The target is a DUF2190 domain-containing protein from Alphaproteobacteria.

Target sequence: MPAIQSTYAAQHARWVEGLVLTTEPNVIVTRIAEDAEGVGFGKVCVQGDADNTITDSEPSKKFEGIAVLDATQPNGTYERYASVAVLKKGVVAVQASVAVAKGDAVYFVPATGVLTNVSTNNTLIPNAQWDTSTSGAGLAALRLA

Starting minibinder sequence: SRRRIFERLLRELQEALEENGLEYDGEAFMAAVDWFRENPNPSDEEIERFIRLMVEYYKKKNQ

A model of the two together, with the target as the first chain:
């Protein structure tokens, strides 16, 4: 049997959290991670305590963007005080927490940053949409316009 | 972090529902969100109890 099919199995899918999915122009800014545990790839970043910092843990803080995958990070995450590439406009692979449909509005759970299409008590990301559909929780494309 | 704990809670809830032939849906997601808001530093035992109650709720709902 050809090895190509086993190489492209779902566990080897090209999409991983934080992967930028389009060659369209992106807006990426640099912020400093302030969390002791660092910031995972593909995770929501909100405004930290200083103008140039971000965090993943504060309810009611302003959405700053999504942390972009950086393969040079030695532990697979941005460490505390690392310079984080934060996507402000573009398309990025993220973990959807429920089934989503292309065109759905994007929300996150304020206390945790978990991404969803459910609006109740969650924070809207303005001008964002789910750019793919999923049949359940899983990797999906999130478009930040 | 609270994010990692909640992501673990969601993963375990989904697994428990599916192991019982039940569907993980938006209602289950929001129940976990609401529960975690009131239980922001849950112990492993508290998480397990919540998941058992959710599985029992879904079993009754699907009868």
């Amino acid at each position: 049997m050809p090895a190509i099919q086993s190489t492209y199995a779902a566990q080897h899918a090209r999409w991983v959290e934080g992967l930028v999915l389009t060659t369209e122009p992106n807006v990426i800014v640099t912020r400093i991670a302030e969390d002791a545990e660092g910031v995972g790839f593909g995770k929501v970043c909100v405004q930290g305590d200083a103008d140039n910092t971000i965090t993943d843990s504060e309810p009611s803080k302003k959405f700053e963007g999504i942390a972009v995958l950086d393969a040079t990070q030695p532990n697979g995450t941005y460490e505390r005080y690392a310079s984080v590439a934060v996507l402000k406009k573009g398309v990025v692979a993220v973990q959807a927490s429920v089934a989503v449909a292309k065109g759905d509005a994007v929300y996150f759970v304020p206390a945790t940053g978990v991404l969803t299409n459910v609006s109740t008590n969650n924070t809207l990301i303005p001008n964002a949409q789910w750019d793919t559909s999923t049949s359940g929780a899983g990797l999906a494309a999130l478009r930040l316009a | 972090s609270r994010r990692r704990i909640f992501e673990r809670l969601l993963r375990e809830l989904q697994e428990a529902l599916e192991e019982n032939g039940l569907e993980y849906d938006g209602e289950a997601f929001m129940a976990a969100v609401d529960w975690f808001r009131e239980n922001p530093n849950p112990s492993d035992e508290e998480i397990e109890r919540f998941i058992r109650l959710m599985v029992e709720y879904y079993k009754k709902k699907n009868q």

All structures and binding effects described here were predicted by computation, and none was measured experimentally.

Trial 1 changed binder Arg3 to Lys and Glu7 to Ala, both in helix 1. Arg3 had formed a salt bridge with target Asp56, packed against Lys43 and Thr112, and hydrogen-bonded to the backbone of Val44 and Thr112. Glu7 had paired with target Lys43. The variant scored far below the starting design, which remained the incumbent, and it could not be placed reliably on the target. Lysine keeps the charge but lacks arginine's broad hydrogen-bonding group, and alanine cannot form a salt bridge, so either mutation could have been responsible.

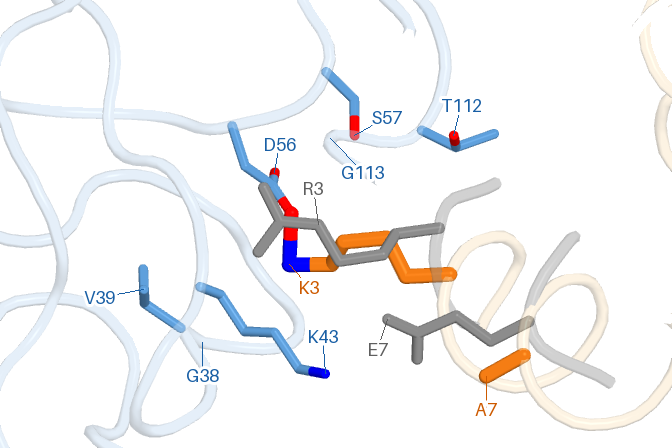
Arg3 to Lys and Glu7 to Ala near target Lys43, Asp56 and Thr112, with old side chains in gray, new ones in orange and target residues in blue. In every panel, a dashed line is a polar contact in that particular model; a bond that most other predictions lack is treated as absent in the text.

Trial 2 combined Met30 to Gln in helix 2 with Lys59 to Arg in helix 3. Met30 had rested on target Val118 and Thr120, while Lys59 had no lasting contact. The variant ranked higher and became the incumbent. Gln30 kept the packing and added hydrogen bonds to target Asn122 and the Thr120 backbone, and binder Phe29 gained contact with target Val114. An amide plausibly suits this polar loop better than methionine does, although its effect was not separated from that of Arg59, which stayed clear of the target.

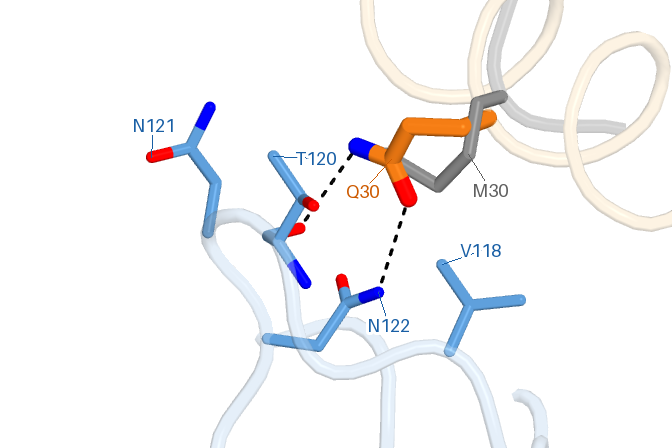
Met30 to Gln beside target Val118, Thr120 and Asn122.

In trial 3, Gly26 was changed to Phe and Phe29 to Met, both in helix 2. Gly26 had grazed target Val98 and Val118, and Phe29 had covered a largely nonpolar patch formed by Ser97, Val98, Val109, Val114, Thr116 and Val118. Predicted affinity was far lower, and the incumbent was kept. No dependable binding mode emerged. Flexible methionine may have filled the patch less well than a flat ring, or a ring at position 26 may have crowded it.

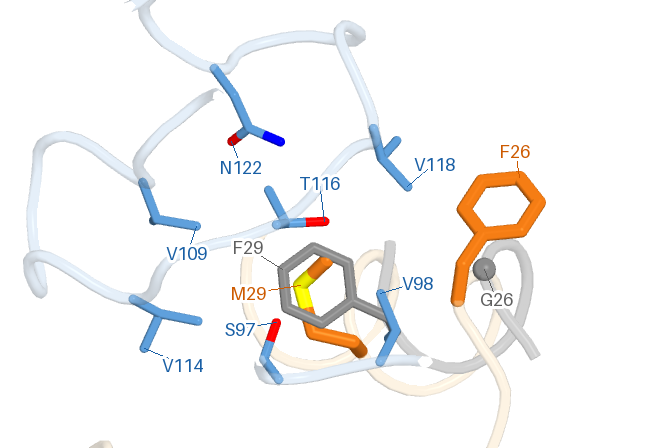
Gly26 to Phe and Phe29 to Met with target Val98, Val109, Val114 and Val118.

Trial 4 changed Lys60 to Ala at a helix 3 position that had no persistent contact with the target. The variant ranked level with the incumbent and was not retained. Ala60 also lay outside the interface, consistent with the neutral result.

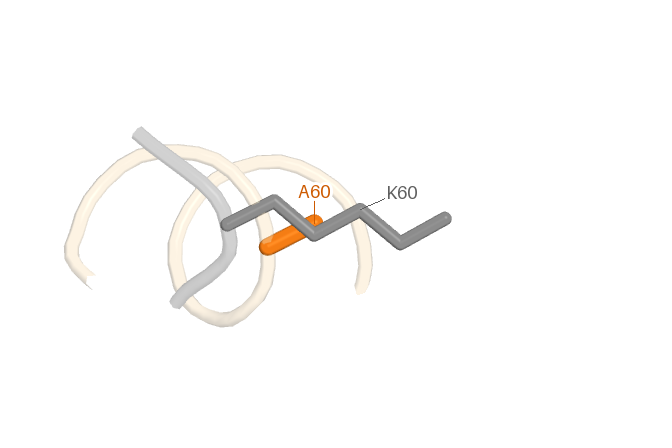
Lys60 to Ala, with no target residue near enough to be drawn.

Trial 5 paired Arg3 to Val with Gly26 to Arg. Arg3 had bridged to target Asp56 and packed on Thr112 and the like-charged Lys43, while Gly26 had only brushed Val98 and Val118. The variant was predicted to bind more weakly and was set aside. Val3 retained only the Thr112 contact, and Arg26 lay against both target valines. Losing the salt bridge was a likely cost, though placing a charge by the valines may also have contributed.

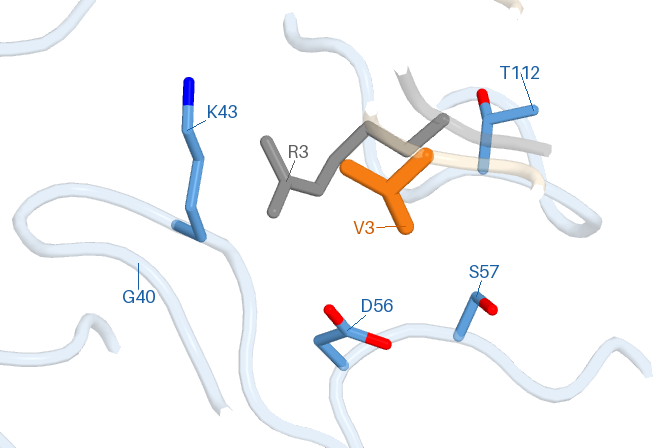
Arg3 to Val near target Lys43, Asp56 and Thr112.

Trial 6 introduced Phe6 to Tyr in helix 1 and Phe36 to Tyr in helix 2. Both rings had packed on target Thr112, and Phe6 also on Val114. The variant scored far below the incumbent and was discarded. Its position on the target was uncertain. Each mutation added only a hydroxyl, which suggests that at least one site lacked room or a hydrogen-bonding partner for it.

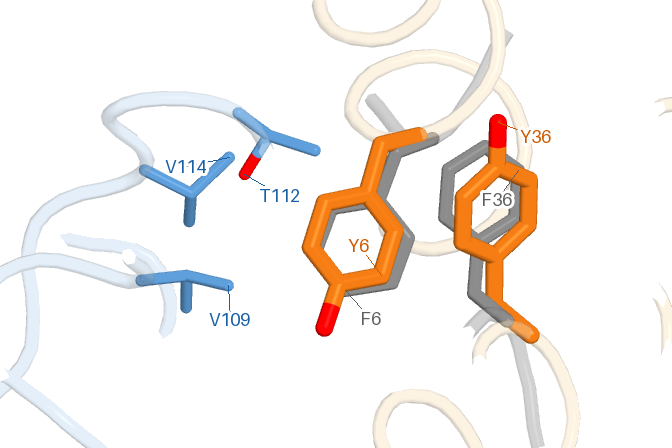
Phe6 to Tyr and Phe36 to Tyr with target Val109, Thr112 and Val114.

Trial 7 made two mutations in helix 1, Arg2 to Lys and Leu10 to Phe. Arg2 had lightly touched target Ala111 and Thr112, and Leu10 had just reached Ser97 and Val114. The variant ranked lower, leaving the incumbent in place. Lys2 remained peripheral, whereas Phe10 packed more fully on Ser97 and Val114. These contacts did not account for the decline.

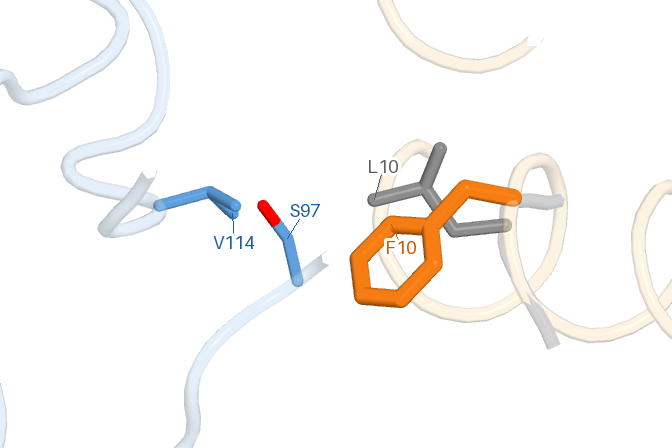
Leu10 to Phe beside target Ser97 and Val114.

Trial 8 tested Phe6 to Asn together with Gly26 to Met. Phe6 had lain against target Thr112 and Val114, and Gly26 had skimmed Val98 and Val118. Predicted affinity fell far below that of the incumbent, which was retained. The complex could not be modelled with confidence. A small polar amide would probably replace the ring's nonpolar packing poorly, but added bulk at position 26 could also have mattered.

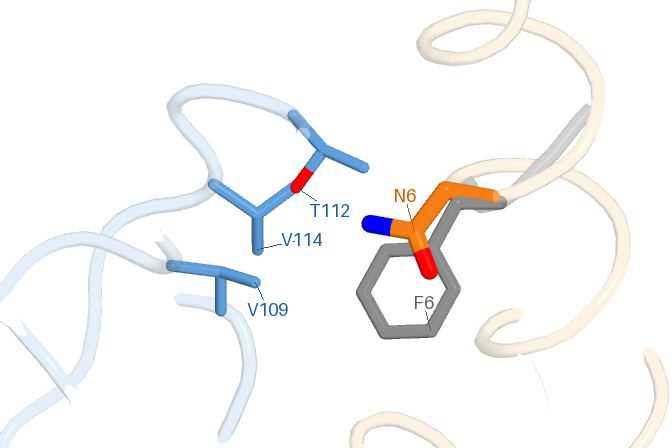
Phe6 to Asn near target Val109, Thr112 and Val114, with the variant laid onto the earlier design's pose.

In trial 9, Ser1 was changed to Lys and Arg3 to Asp. In the incumbent, the N-terminal Ser1 made only slight contact with target Glu37, while Arg3 paired with Asp56 and packed on Lys43 and Thr112. The variant was predicted to bind far more weakly and was dropped. Lys1 formed salt bridges with target Asp35 and Glu58 and a hydrogen bond with Thr55, but Asp3 kept only the Thr112 contact. The new interactions may have been outweighed by putting a negative charge where target Asp56 had previously met a positive one.

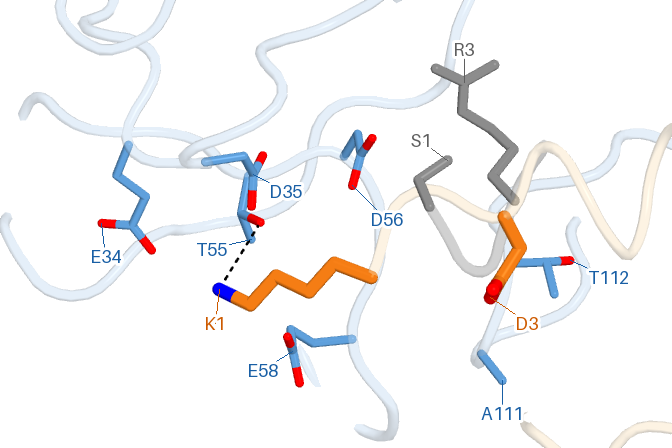
Ser1 to Lys and Arg3 to Asp with target Asp35, Thr55, Asp56, Glu58 and Thr112, with the old binder laid onto the new pose.

Trial 10 changed only Arg2 to Glu, at a position in marginal contact with target Ala111 and Thr112. The variant scored below the incumbent and was not kept. Glu2 touched the same residues just as lightly, so direct contacts offered no explanation. Longer-range repulsion from the target's acidic loops was one possibility.

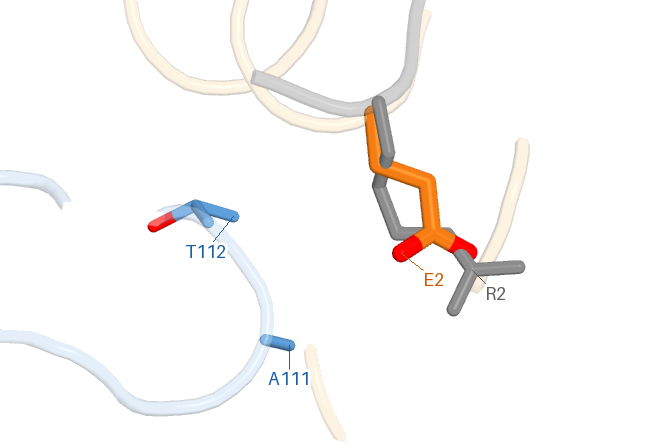
Arg2 to Glu beside target Ala111 and Thr112.

Trial 11 changed Val33 to Ala in helix 2, where the valine had packed against target Val109. This variant was predicted to bind more tightly and replaced the incumbent. Ala33 only grazed Val109, but binder Phe6 now packed on it, and binder Asp34 gained a hydrogen bond to target Asn121. Binder Phe29 lost its contact with target Val114. Removing a branched side chain may have let the helices settle more comfortably against the target.

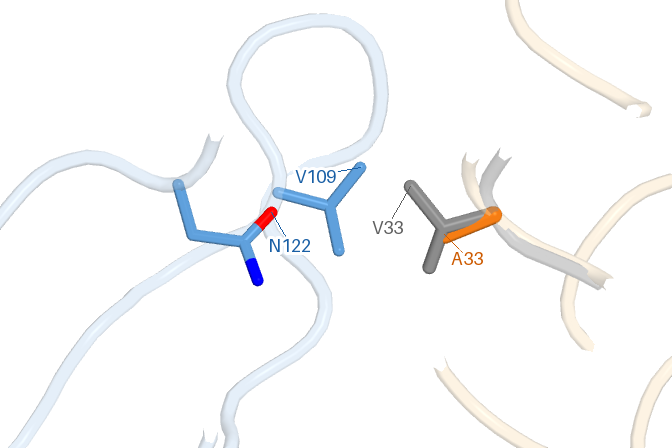
Val33 to Ala near target Val109 and Asn122.

Trial 12 changed Glu7 to Trp, replacing the salt-bridge partner of target Lys43. Predicted affinity was lower, and the incumbent stood. Trp7 packed on target Gln95, Ser97 and Val114, but the salt bridge was gone, as was the hydrogen bond from binder Arg3 to the target Val44 backbone. The added surface apparently did not compensate for these polar interactions.

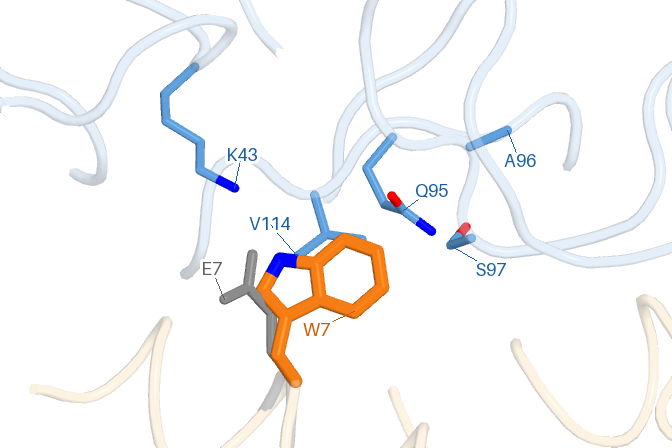
Glu7 to Trp with target Lys43, Gln95, Ser97 and Val114.

Trial 13 combined Ile5 to Thr in helix 1 with Asn62 to Ala in helix 3. Neither original residue had consistently touched the target. The variant scored about the same as the incumbent, and neither mutation was adopted from it. Both new side chains likewise stayed away from the interface.

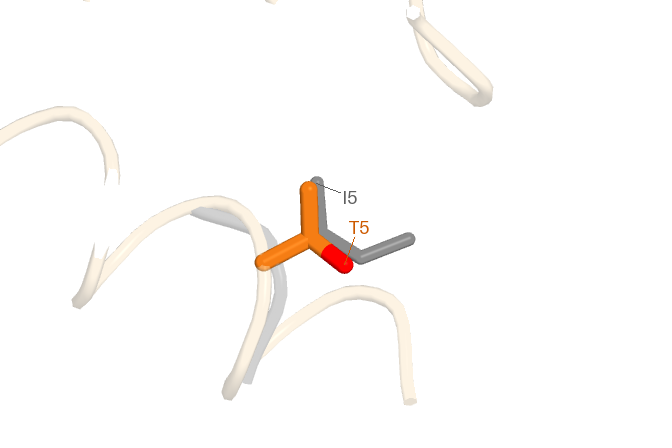
Ile5 to Thr, with no target residue within drawing range.

Trial 14 paired Arg2 to Leu with Glu46 to Asp. Arg2 had brushed target Ala111 and Thr112, and Glu46, in helix 3, had no regular contact. Predicted affinity was essentially unchanged, so the incumbent was kept. Both positions retained their contact patterns, though binder Arg3 lost a hydrogen bond to the target Asp56 backbone. The result suggested that a positive charge at position 2 was not essential.

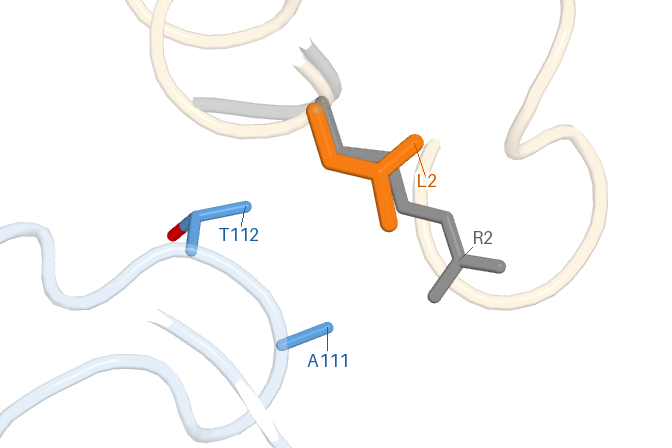
Arg2 to Leu beside target Ala111 and Thr112.

Trial 15 introduced Ile5 to Thr along with Arg37 to Thr in helix 2. Ile5 lay off the interface, and Arg37 had just reached target Asn121. The variant scored above the incumbent and took its place. Thr5 made no lasting contact, Thr37 lightly touched target Ala111, and packing on target Val109 passed from binder Phe6 to Ala33. Because Thr5 had been part of a neutral pair in trial 13, the shorter side chain at position 37 was the likelier contributor, but it was not tested alone and the contacts gave no clear reason for the gain.

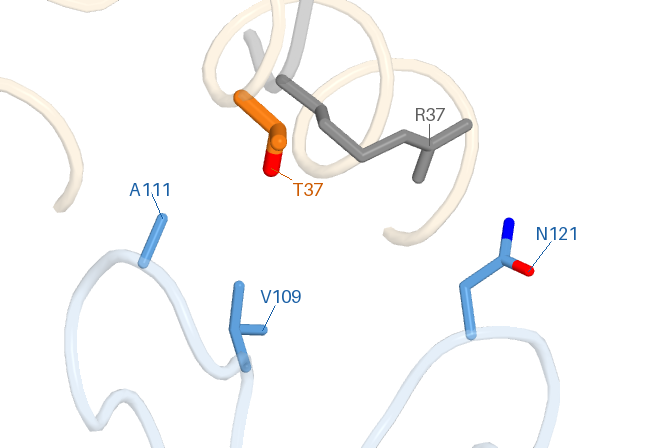
Arg37 to Thr near target Val109, Ala111 and Asn121.

Trial 16 changed Glu7 to Asp and Phe29 to Ser. Glu7 had paired with target Lys43, and Phe29 had spanned the patch that includes Val98, Val109, Val114 and Val118. The variant ranked far lower and was not carried forward. No reliable complex was obtained. Serine would leave most of the patch uncovered, and the shorter aspartate might not reach Lys43, so both mutations were plausible causes.

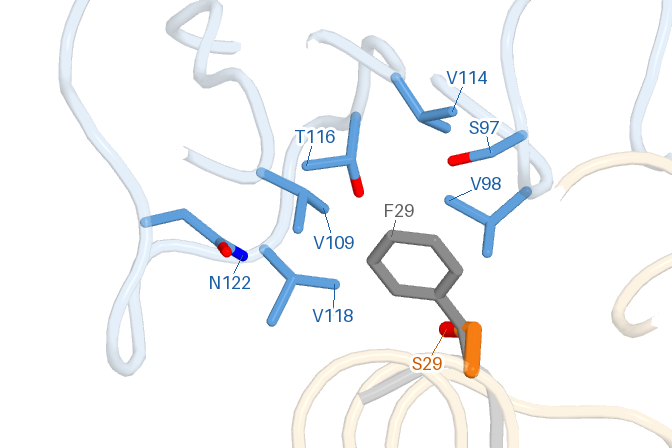
Phe29 to Ser with target Val98, Val109, Val114 and Val118, with the variant laid onto the earlier design's pose.

Trial 17 combined Phe29 to Ala with Ala33 to Asp. Phe29 had occupied the target's valine-rich patch, and Ala33 had packed on Val109 at its edge. Predicted binding was far weaker, and the incumbent was unchanged. The variant had no well-defined placement on the target. Removing the ring and setting a charge beside a valine would each be expected to disrupt nonpolar packing, and their effects were not separated.

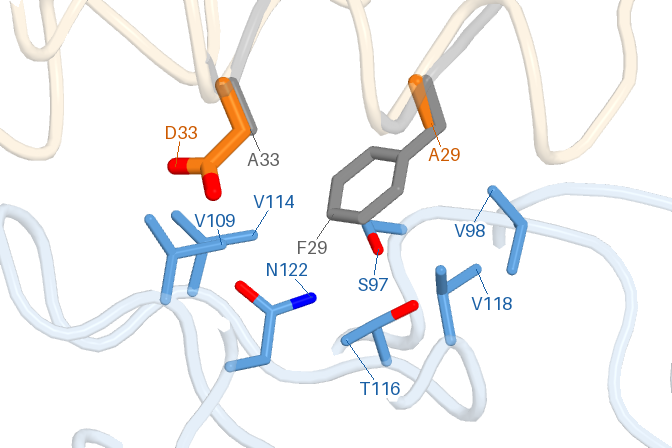
Phe29 to Ala and Ala33 to Asp with target Val98, Val109, Val114 and Val118, with the variant laid onto the earlier design's pose.

The best design overall came from trial 15 and carried Ile5 to Thr, Met30 to Gln, Val33 to Ala, Arg37 to Thr and Lys59 to Arg. It ranked far higher than the starting design, and its interface was predicted with confidence.

Final minibinder sequence: SRRRTFERLLRELQEALEENGLEYDGEAFQAAADWFTENPNPSDEEIERFIRLMVEYYRKKNQ

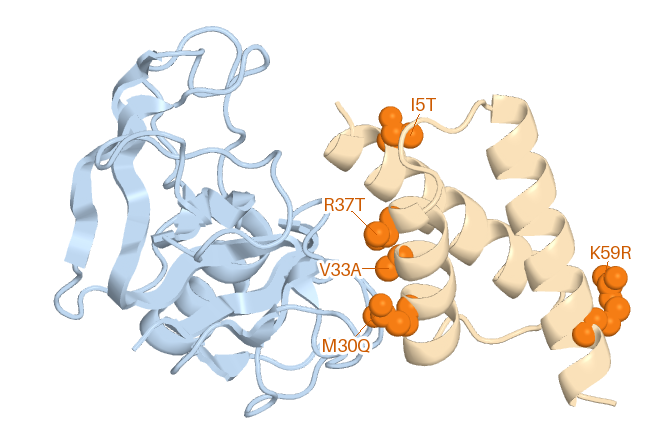
The whole final complex, with the target in pale blue, the binder in pale orange and the side chains that differ from the start as orange spheres.

Overall, the predictions favored a binder with aromatic packing flanked by specific polar contacts. Binder Phe29 covered the target's valine-rich patch, Phe6 and Phe36 packed on target Thr112, and the unvaried Tyr24 lay on target Val98 while hydrogen-bonding to the Ser97 backbone. On one side, the favored residues were binder Arg3, for target Asp56 and nearby backbone groups, and Glu7, for target Lys43. On the other, they were Gln30 and Asp34, which hydrogen-bonded to the target loop from Thr120 to Asn122. Position 33 favored alanine over valine against target Val109, and threonine at position 37 accompanied a further predicted gain.

The predictions argued against replacing Arg3, Glu7 or the interface phenylalanines, enlarging Gly26, or placing an acid at position 2, 3 or 33, although most of these changes were tested only in pairs. Extra packing did not in itself raise predicted affinity, and variants altered only at positions away from the target were essentially neutral.